# Designing a nanobody against a Rhodothermus marinus DNA-binding domain

The site on this excisionase-family DNA-binding protein from Rhodothermus marinus mixes greasy helical surface with charged side chains and exposed loops. A binder has to cover leucines, valines and alanine without burying the neighbouring arginines and glutamates unpaired.

Target sequence: MLKAEKEQRLDPLLLTPREVCALLRIGRTTLWELRRRGLLRAVYVGRSPRFRREDVEQLVERLAVKSPIE

Starting nanobody (VHH): EVQLVESGGGLVQTGDSLRLSCAASGSSDAFLFMAWFRQAPGKQRELVARVFNESGNGYADFAKVRFTISRDTAKQTVYLQMSSLRPEDTAVYYCAVVVNLRFYWGQGTQVTVSS

The predicted pose of the binder on its target:
Amino acid sequence: MLKAEKEQRLDPLLLTPREVCALLRIGRTTLWELRRRGLLRAVYVGRSPRFRREDVEQLVERLAVKSPIE
Amino acid sequence: EVQLVESGGGLVQTGDSLRLSCAASGSSDAFLFMAWFRQAPGKQRELVARVFNESGNGYADFAKVRFTISRDTAKQTVYLQMSSLRPEDTAVYYCAVVVNLRFYWGQGTQVTVSS
């Protein structure tokens, strides 16, 4: 069982895939498509993908600016 | 279906404060994030402030000092407290939520700040 290391990470600056899905209320398939389309880029901690919180927030802002108000 | 209703806009004087409200309905789940945008005549819509979960507040540069976003999760309502209003803040203010990357918008509430 891995012991928890005190992480000096920028408090929730990096999100796991699960956290991104929860934040945006999307499924893993939708997250995969965002990555494939280049709309959201992962950074890696070893082999584990992580997402900068700023990048996730910026994605939402870009989509909102381009979304029509009907 | 998700519906958002903005309120609290109006005509005020330079230096005044206003509190905008956005009440969400039509969803059984709490919204994980909400945002305020504004659009002045002849200009593109711009972000004012956003809330991602309890720790996710963010502001445009023009809003950082004078505006505060907050959320009442129990009422599914988001607020924008605007202080020290200036004529350039005159715009229609819209709230928005995102669910499954689909945006839902309110009707907008007019804020007019006179000199």

Residues are numbered sequentially along each chain, not by an antibody scheme. All structures are models, and every binding outcome is a prediction drawn from the modelled interface rather than a measurement.

In the starting model, the binder's CDR1 and CDR3 meet the target's Leu23 to Ile26, while CDR2, CDR3 and the framework lie along the helix carrying the target's Glu57, Val60, Glu61 and Ala64. Each variant is built on, and compared with, the best design so far, called the parent sequence.

## 1. L32E, N100S and L101Q

Under L32E, N100S and L101Q, predicted affinity for the target goes down. In the parent, the binder's Leu32 rests against the target's Leu23 and Arg25, and its Leu101 against Leu24, Ile26 and Leu34; its Asn100 is peripheral. The variant has no reliable pose, but making both leucines polar plausibly costs hydrophobic contact.

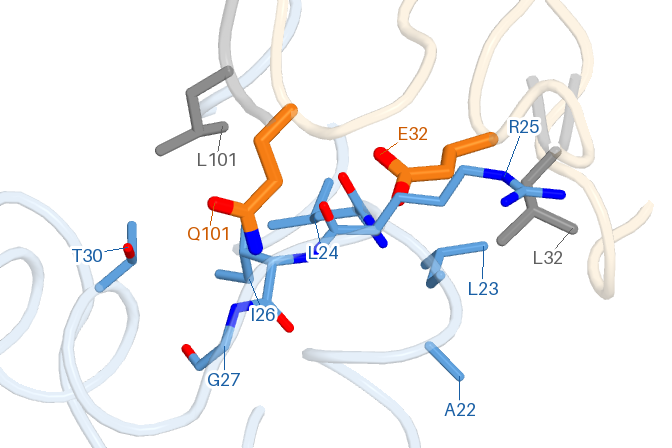
L32E and L101Q overlaid on the parent's pose near target Leu23 to Ile26, with old side chains gray, new ones orange and target residues blue. Here and below, any dashes link polar atoms that lie close in one sampled model; only those that persist from model to model count as bonds in the text.

## 2. N100K and L101G

Introducing N100K and L101G decreases predicted affinity. Glycine removes the CDR3 side chain that covers the target's Leu24, Ile26 and Leu34, and lysine brings positive charge near the target's Arg25. Either could hurt, and no dependable pose emerges to tell them apart.

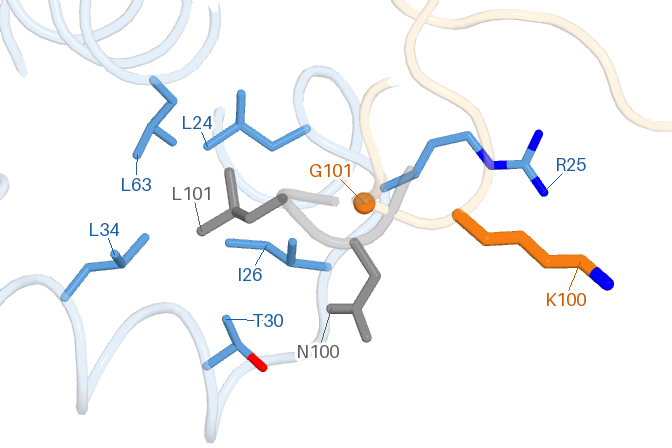
L101G and N100K beside target Leu24, Arg25, Ile26 and Leu34.

## 3. F33V and R50N

The F33V/R50N variant's affinity is estimated to be lower than the parent's. The binder's Phe33 normally contacts the target's Val60, and its Arg50 forms salt bridges with Glu57 and Glu61. The new placement is uncertain, but valine has less reach than phenylalanine, and asparagine cannot balance those charges.

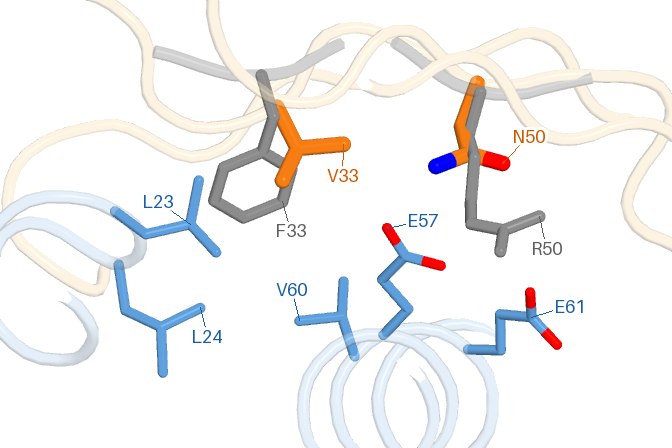
R50N and F33V on the parent's pose, near target Glu57, Val60 and Glu61.

## 4. R50E, S55A and F103Q

Together, R50E, S55A and F103Q compromise predicted affinity. R50E puts an acid where the binder faces the target's Glu57 and Glu61, and F103Q removes a ring lying across the target's Val60, Leu63, Ala64 and Ser67. The binder's Ser55 only grazes the target's Arg53. Repulsion and lost packing are plausible causes, though the variant cannot be placed with confidence.

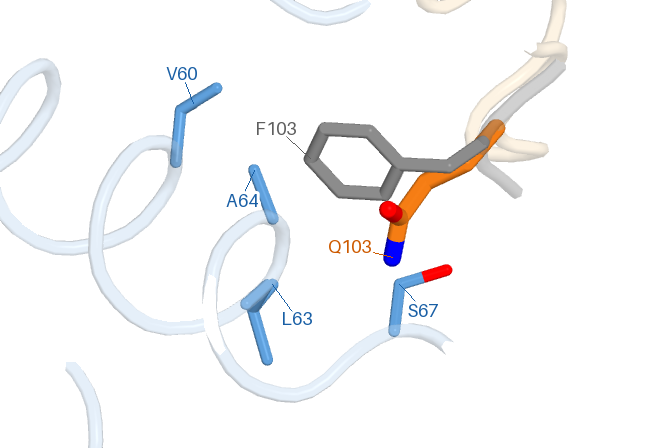
F103Q on the parent's pose, near target Val60, Leu63, Ala64 and Ser67.

## 5. D29E and N100G

Under D29E and N100G, predicted affinity goes up. In CDR1, Asp29 hardly reaches the target's Arg25, whereas the longer Glu29 lies against it and forms a salt bridge. The binder's Gly100 stays as marginal as the asparagine was, and its Asn53 gains a backbone hydrogen bond with the target's Arg53. The charge pair is an appealing explanation, but neither substitution is tested alone. Both enter the parent sequence.

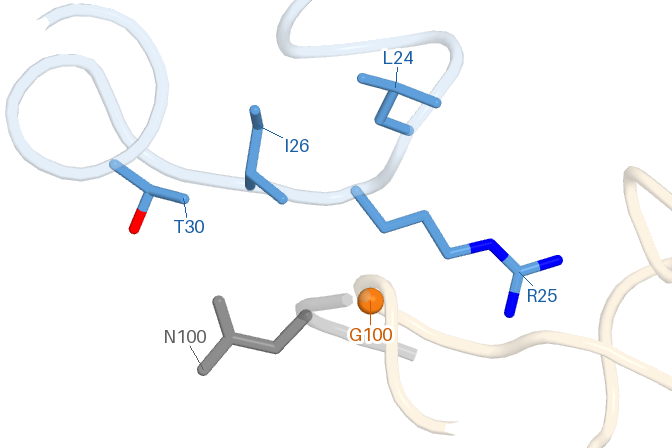
N100G beside target Leu24, Arg25, Ile26 and Thr30.

## 6. A30G and L32P

Introducing A30G and L32P sharply decreases predicted affinity. The binder's Ala30 has a backbone hydrogen bond with the target's Arg25, which Gly30 loses. Pro32 touches Arg25 instead of the target's Leu23 and Leu24, which Leu32 covers in this parent. CDR2 gains some packing but loses its hydrogen bond with the target's Arg53. Altered CDR1 geometry may be responsible.

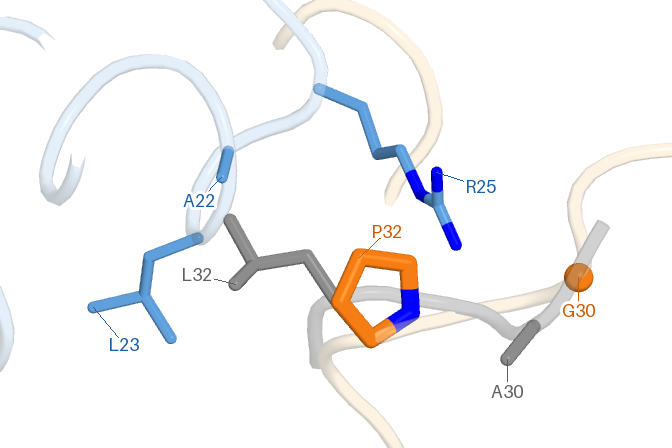
L32P and A30G near target Ala22, Leu23 and Arg25, with the parent overlaid on the new pose.

## 7. S27N and F33Y

The S27N/F33Y variant's affinity is estimated to be far below the parent's. The binder's Ser27 brushes the target's Arg25, while Asn27 makes no lasting contact. At binder position 33, tyrosine keeps the target's Val60 but trades Ala64 for Glu61. Its hydroxyl may suit this nonpolar spot poorly, although such modest shifts do not fully explain the drop.

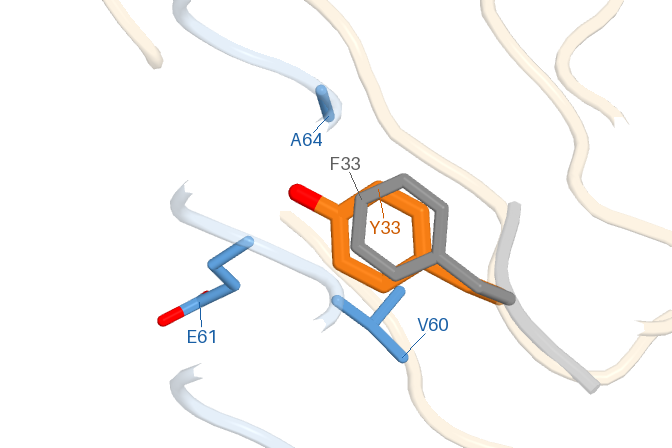
F33Y beside target Val60, Glu61 and Ala64.

## 8. F52Y and F103Y

The F52Y and F103Y substitutions severely compromise predicted affinity. In the parent, Phe52 lies on the target's Glu57 and Val60, and Phe103 spans its Val60, Leu63, Ala64 and Ser67. No convincing pose results. Each ring gains only a hydroxyl, suggesting that at least one position lacks room or a partner for it.

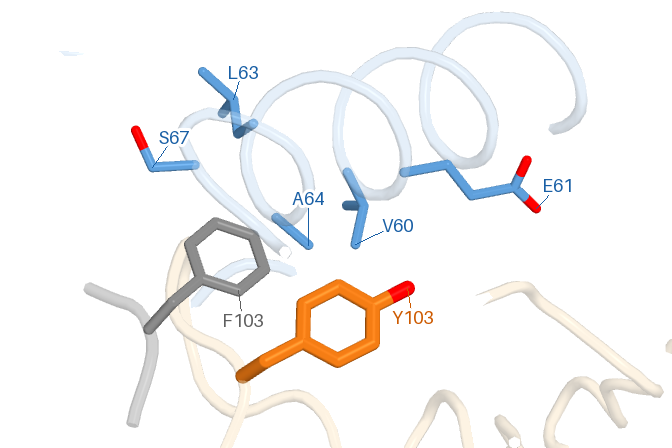
F103Y beside target Val60, Glu61, Leu63, Ala64 and Ser67.

## 9. S27L and N53G

Under S27L and N53G, predicted affinity falls steeply. Neither new residue holds a contact. The backbone hydrogen bond with the target's Arg53 shifts from binder position 53 to Phe52, which also reaches the target's Leu23, and the binder's Ser55 loses its hydrogen bond to the target's Glu57. Glycine may loosen CDR2, though S27L could also contribute.

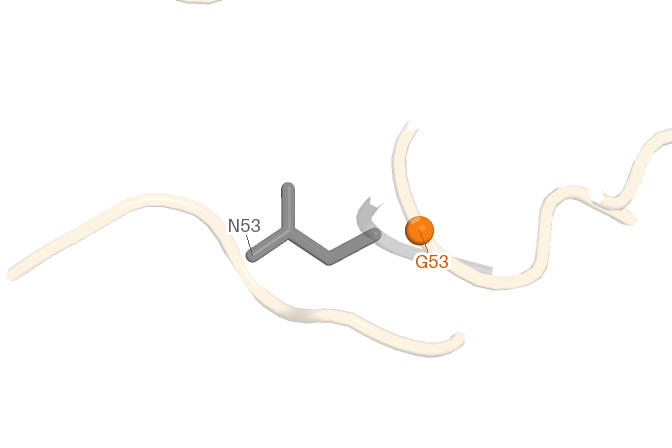
N53G with the parent overlaid on the new pose and no target residue near enough to draw.

## 10. F31M, F52Y and G100D

Introducing F31M, F52Y and G100D greatly decreases predicted affinity, and the pose is unresolved. The parent's Phe31 has no persistent target contact, its Phe52 covers the target's Glu57 and Val60, and its Gly100 skirts the target's Leu24 to Ile26. F52Y again accompanies a large drop, which makes it a suspect without isolating it.

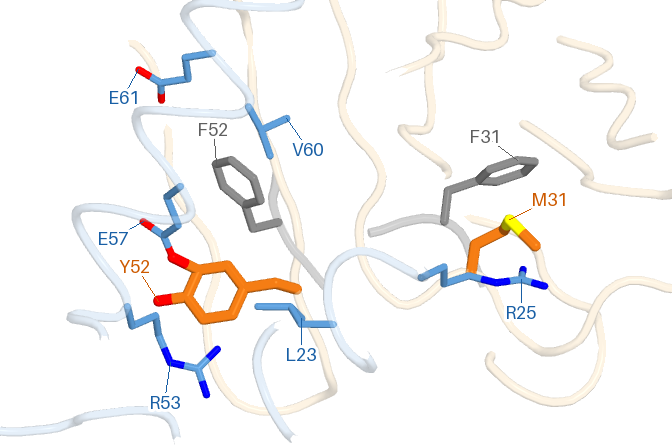
F52Y and F31M with target Leu23, Arg25, Arg53, Glu57 and Val60.

## 11. A30P

The A30P variant's affinity is estimated to be much lower than the parent's. Proline keeps the backbone hydrogen bond with the target's Arg25, but the binder's Glu29 loses its salt bridge to Arg25, its Phe52 leaves the target's Val60, and its Asn53 loses the bond with the target's Arg53. New packing elsewhere does not compensate. In this parent, a stiffer CDR1 seems to disturb contacts beyond the substituted residue.

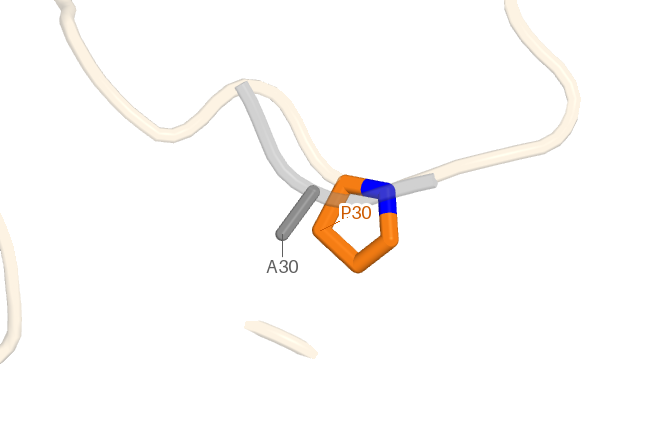
A30P with the parent overlaid on the new pose and no target residue in drawing range.

## 12. V99D

The V99D substitution boosts predicted affinity. In CDR3, Val99 scarcely meets the target's Arg25, whereas Asp99 forms a salt bridge with it. Since this is the only substitution, the gain belongs to it, most likely because a carboxylate complements the arginine's positive charge. V99D joins the parent sequence.

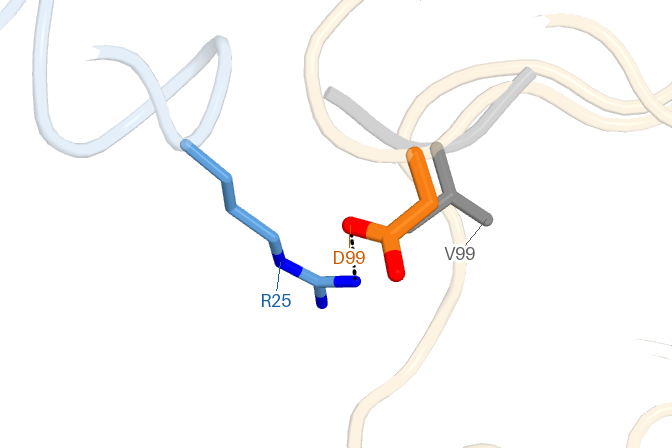
V99D beside target Arg25.

## 13. F103I

Under F103I, predicted affinity drops sharply. Ile103 keeps the target's Ala64 and Ser67 but misses Val60 and Leu63, and the binder's Trp105 loses its hydrogen bond and packing with Ser67. The binder's Val98 picks up Val60, which is not enough. Hydrophobicity alone appears insufficient here: the reach and flat shape of the ring probably matter.

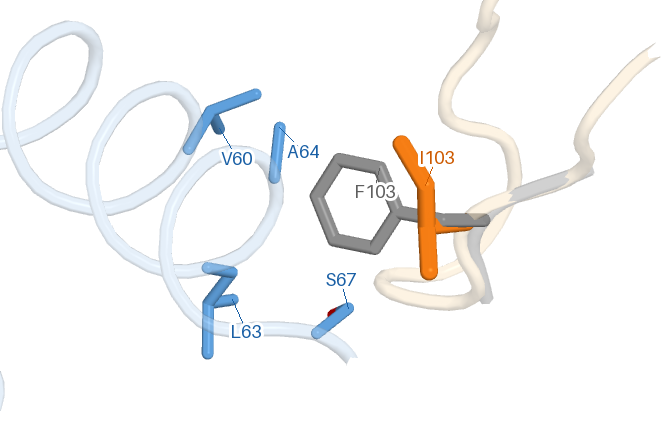
F103I beside target Val60, Leu63, Ala64 and Ser67.

## 14. S55N, Y59N and D99P

Introducing S55N, Y59N and D99P strongly decreases predicted affinity. Proline cannot make the salt bridge between the binder's Asp99 and the target's Arg25, and asparagine may not reproduce Ser55's hydrogen bond to the target's Glu57. The binder's Tyr59 has no regular contact to lose. Without a trustworthy pose, these remain inferences.

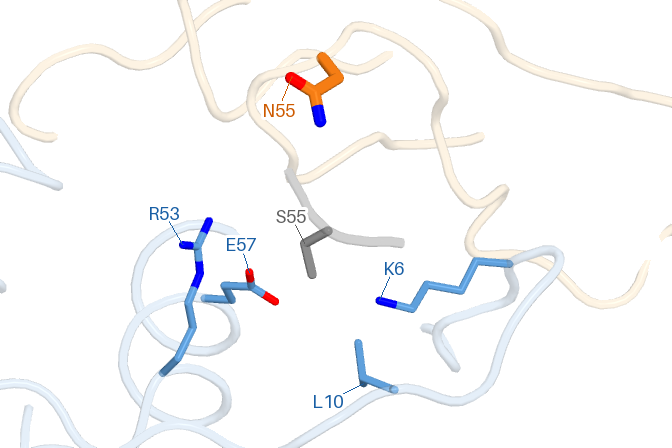
S55N on the parent's pose, near target Lys6, Leu10, Arg53 and Glu57.

## 15. F31Y, G56D and G100L

The F31Y/G56D/G100L variant's affinity is estimated to be far lower than the parent's. The binder's Phe31 and Gly56 make no sustained contact, but its Gly100 now shares a backbone-to-backbone hydrogen bond with the target's Leu24. Leucine might crowd this close approach, although the variant has no clear pose and the other substitutions could alter loop shape.

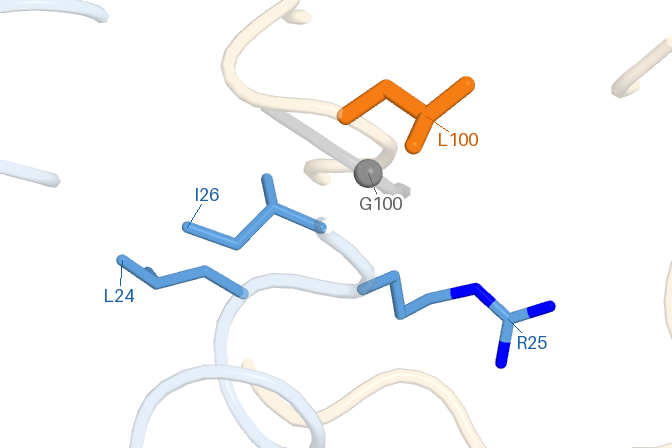
G100L beside target Leu24, Arg25 and Ile26.

## 16. A30P, L32F and N53L

Together, A30P, L32F and N53L boost predicted affinity. The binder's Leu32 touches only the target's Leu23 in this parent, but Phe32 spans Leu23, Leu24, Val56, Glu57 and Val60, bridging two helices. The binder's Pro30 and Leu53 retain the backbone hydrogen bonds with the target's Arg25 and Arg53, and its Val98 gains contact with the target's Val60.

The larger ring is the most visible change, but it is not tested alone. A30P is predicted to weaken binding by itself in variant 11, so its effect may depend on the surrounding sequence. All three substitutions are carried forward.

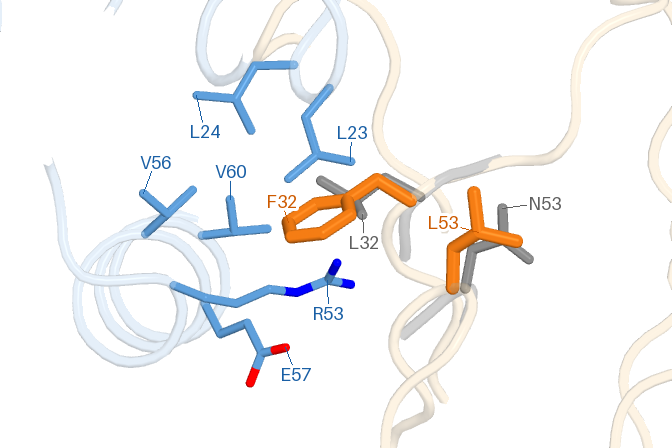
L32F and N53L with target Leu23, Leu24, Arg53, Val56, Glu57 and Val60.

## 17. P30E, F52K and G58F

Under P30E, F52K and G58F, predicted affinity goes down steeply. The binder's Glu30 loses the hydrogen bond with the target's Arg25, its Lys52 gives up packing on Glu57 and Val60 for a salt bridge with the target's Glu54, and its Phe58 makes only glancing contact. The binder's Arg50 gains salt bridges too, but contacts with the target's Arg53, Val56 and Ala64 are lost. Extra charge pairs apparently cannot replace close packing and backbone bonds.

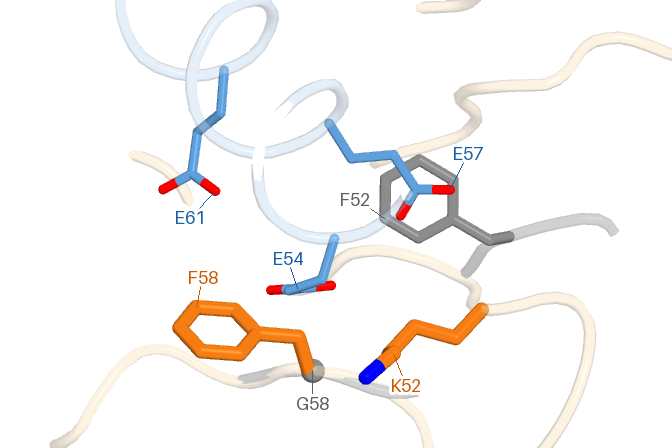
F52K and G58F near target Glu54, Glu57 and Glu61, with the parent overlaid on the new pose.

## 18. E54H

Introducing E54H into the binder leaves predicted affinity essentially unchanged. Both glutamate and histidine at this CDR2 position only skim the target's Arg53, so the side chain probably contributes little. The parent sequence keeps its glutamate.

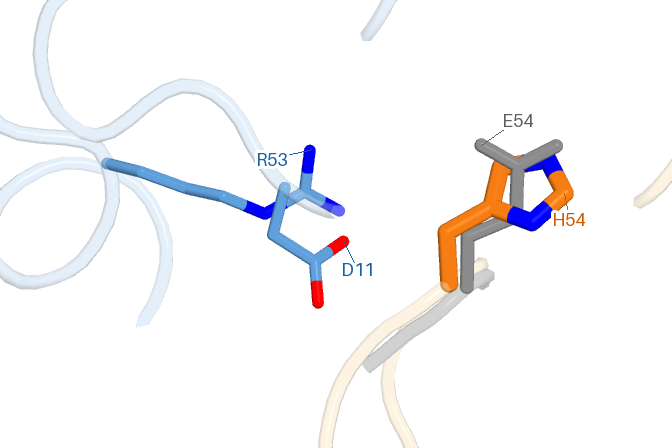
E54H near target Asp11 and Arg53.

## 19. F103W

The F103W variant's affinity is estimated to be much lower than the parent's. Trp103 adds a hydrogen bond to the target's Ser67 and keeps Leu63 and Ala64, but loses Val60. In the binder's framework, Phe37 and Arg45 release the target's Val65, and Leu47 releases Glu61, which Arg50 now lies against. The bulkier ring may push this face out of register.

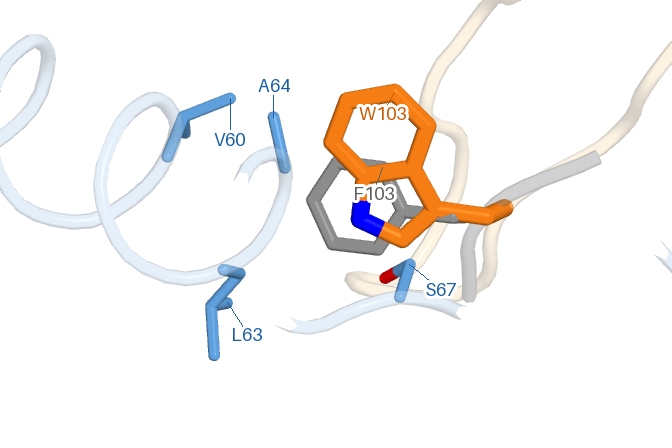
F103W beside target Val60, Leu63, Ala64 and Ser67.

## The resulting design

Variant 16 is the best design overall, carrying D29E, A30P, L32F, N53L, V99D and N100G. Its interface is modelled with confidence, and its predicted affinity is far above that of the starting nanobody.

Final sequence: EVQLVESGGGLVQTGDSLRLSCAASGSSEPFFFMAWFRQAPGKQRELVARVFLESGNGYADFAKVRFTISRDTAKQTVYLQMSSLRPEDTAVYYCAVVDGLRFYWGQGTQVTVSS

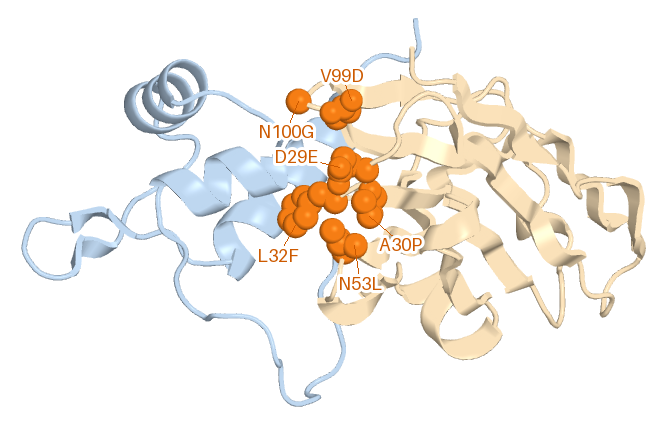
The final complex, with the target pale blue, the binder pale orange and side chains that differ from the start as orange spheres.

## What the target wants from a binder

The predictions favor a hydrophobic core centred on the target's Val60, covered by the binder's Phe32, Phe33, Phe52, Val98 and Phe103, with Leu101 on the target's Leu24, Ile26 and Leu34. Position 103 looks especially selective, since both isoleucine and tryptophan greatly reduce predicted affinity. The framework's Phe37, Arg45, Leu47, Tyr94 and Trp105 extend the interface from the target's Glu61 to Ile69.

Around this core, the models favor matched polar groups. The binder's Asp99 pairs with the target's Arg25, the clearest single gain; Glu29 also contacts that arginine, though its salt bridge is absent from the final model. The binder's Arg50 pairs with the target's Glu61, and its Ser55 hydrogen-bonds to Glu57. Backbone hydrogen bonds at binder positions 30, 53 and 100 suggest that loop shape matters, with glycine the best-supported choice at 100, while binder position 54 tolerates histidine.

The predictions disfavor shrinking the core side chains or making them polar, swapping its phenylalanines for tyrosine, and removing the binder's charges at 50 and 99. These warnings come largely from combined substitutions, so they are less certain than the single-substitution results.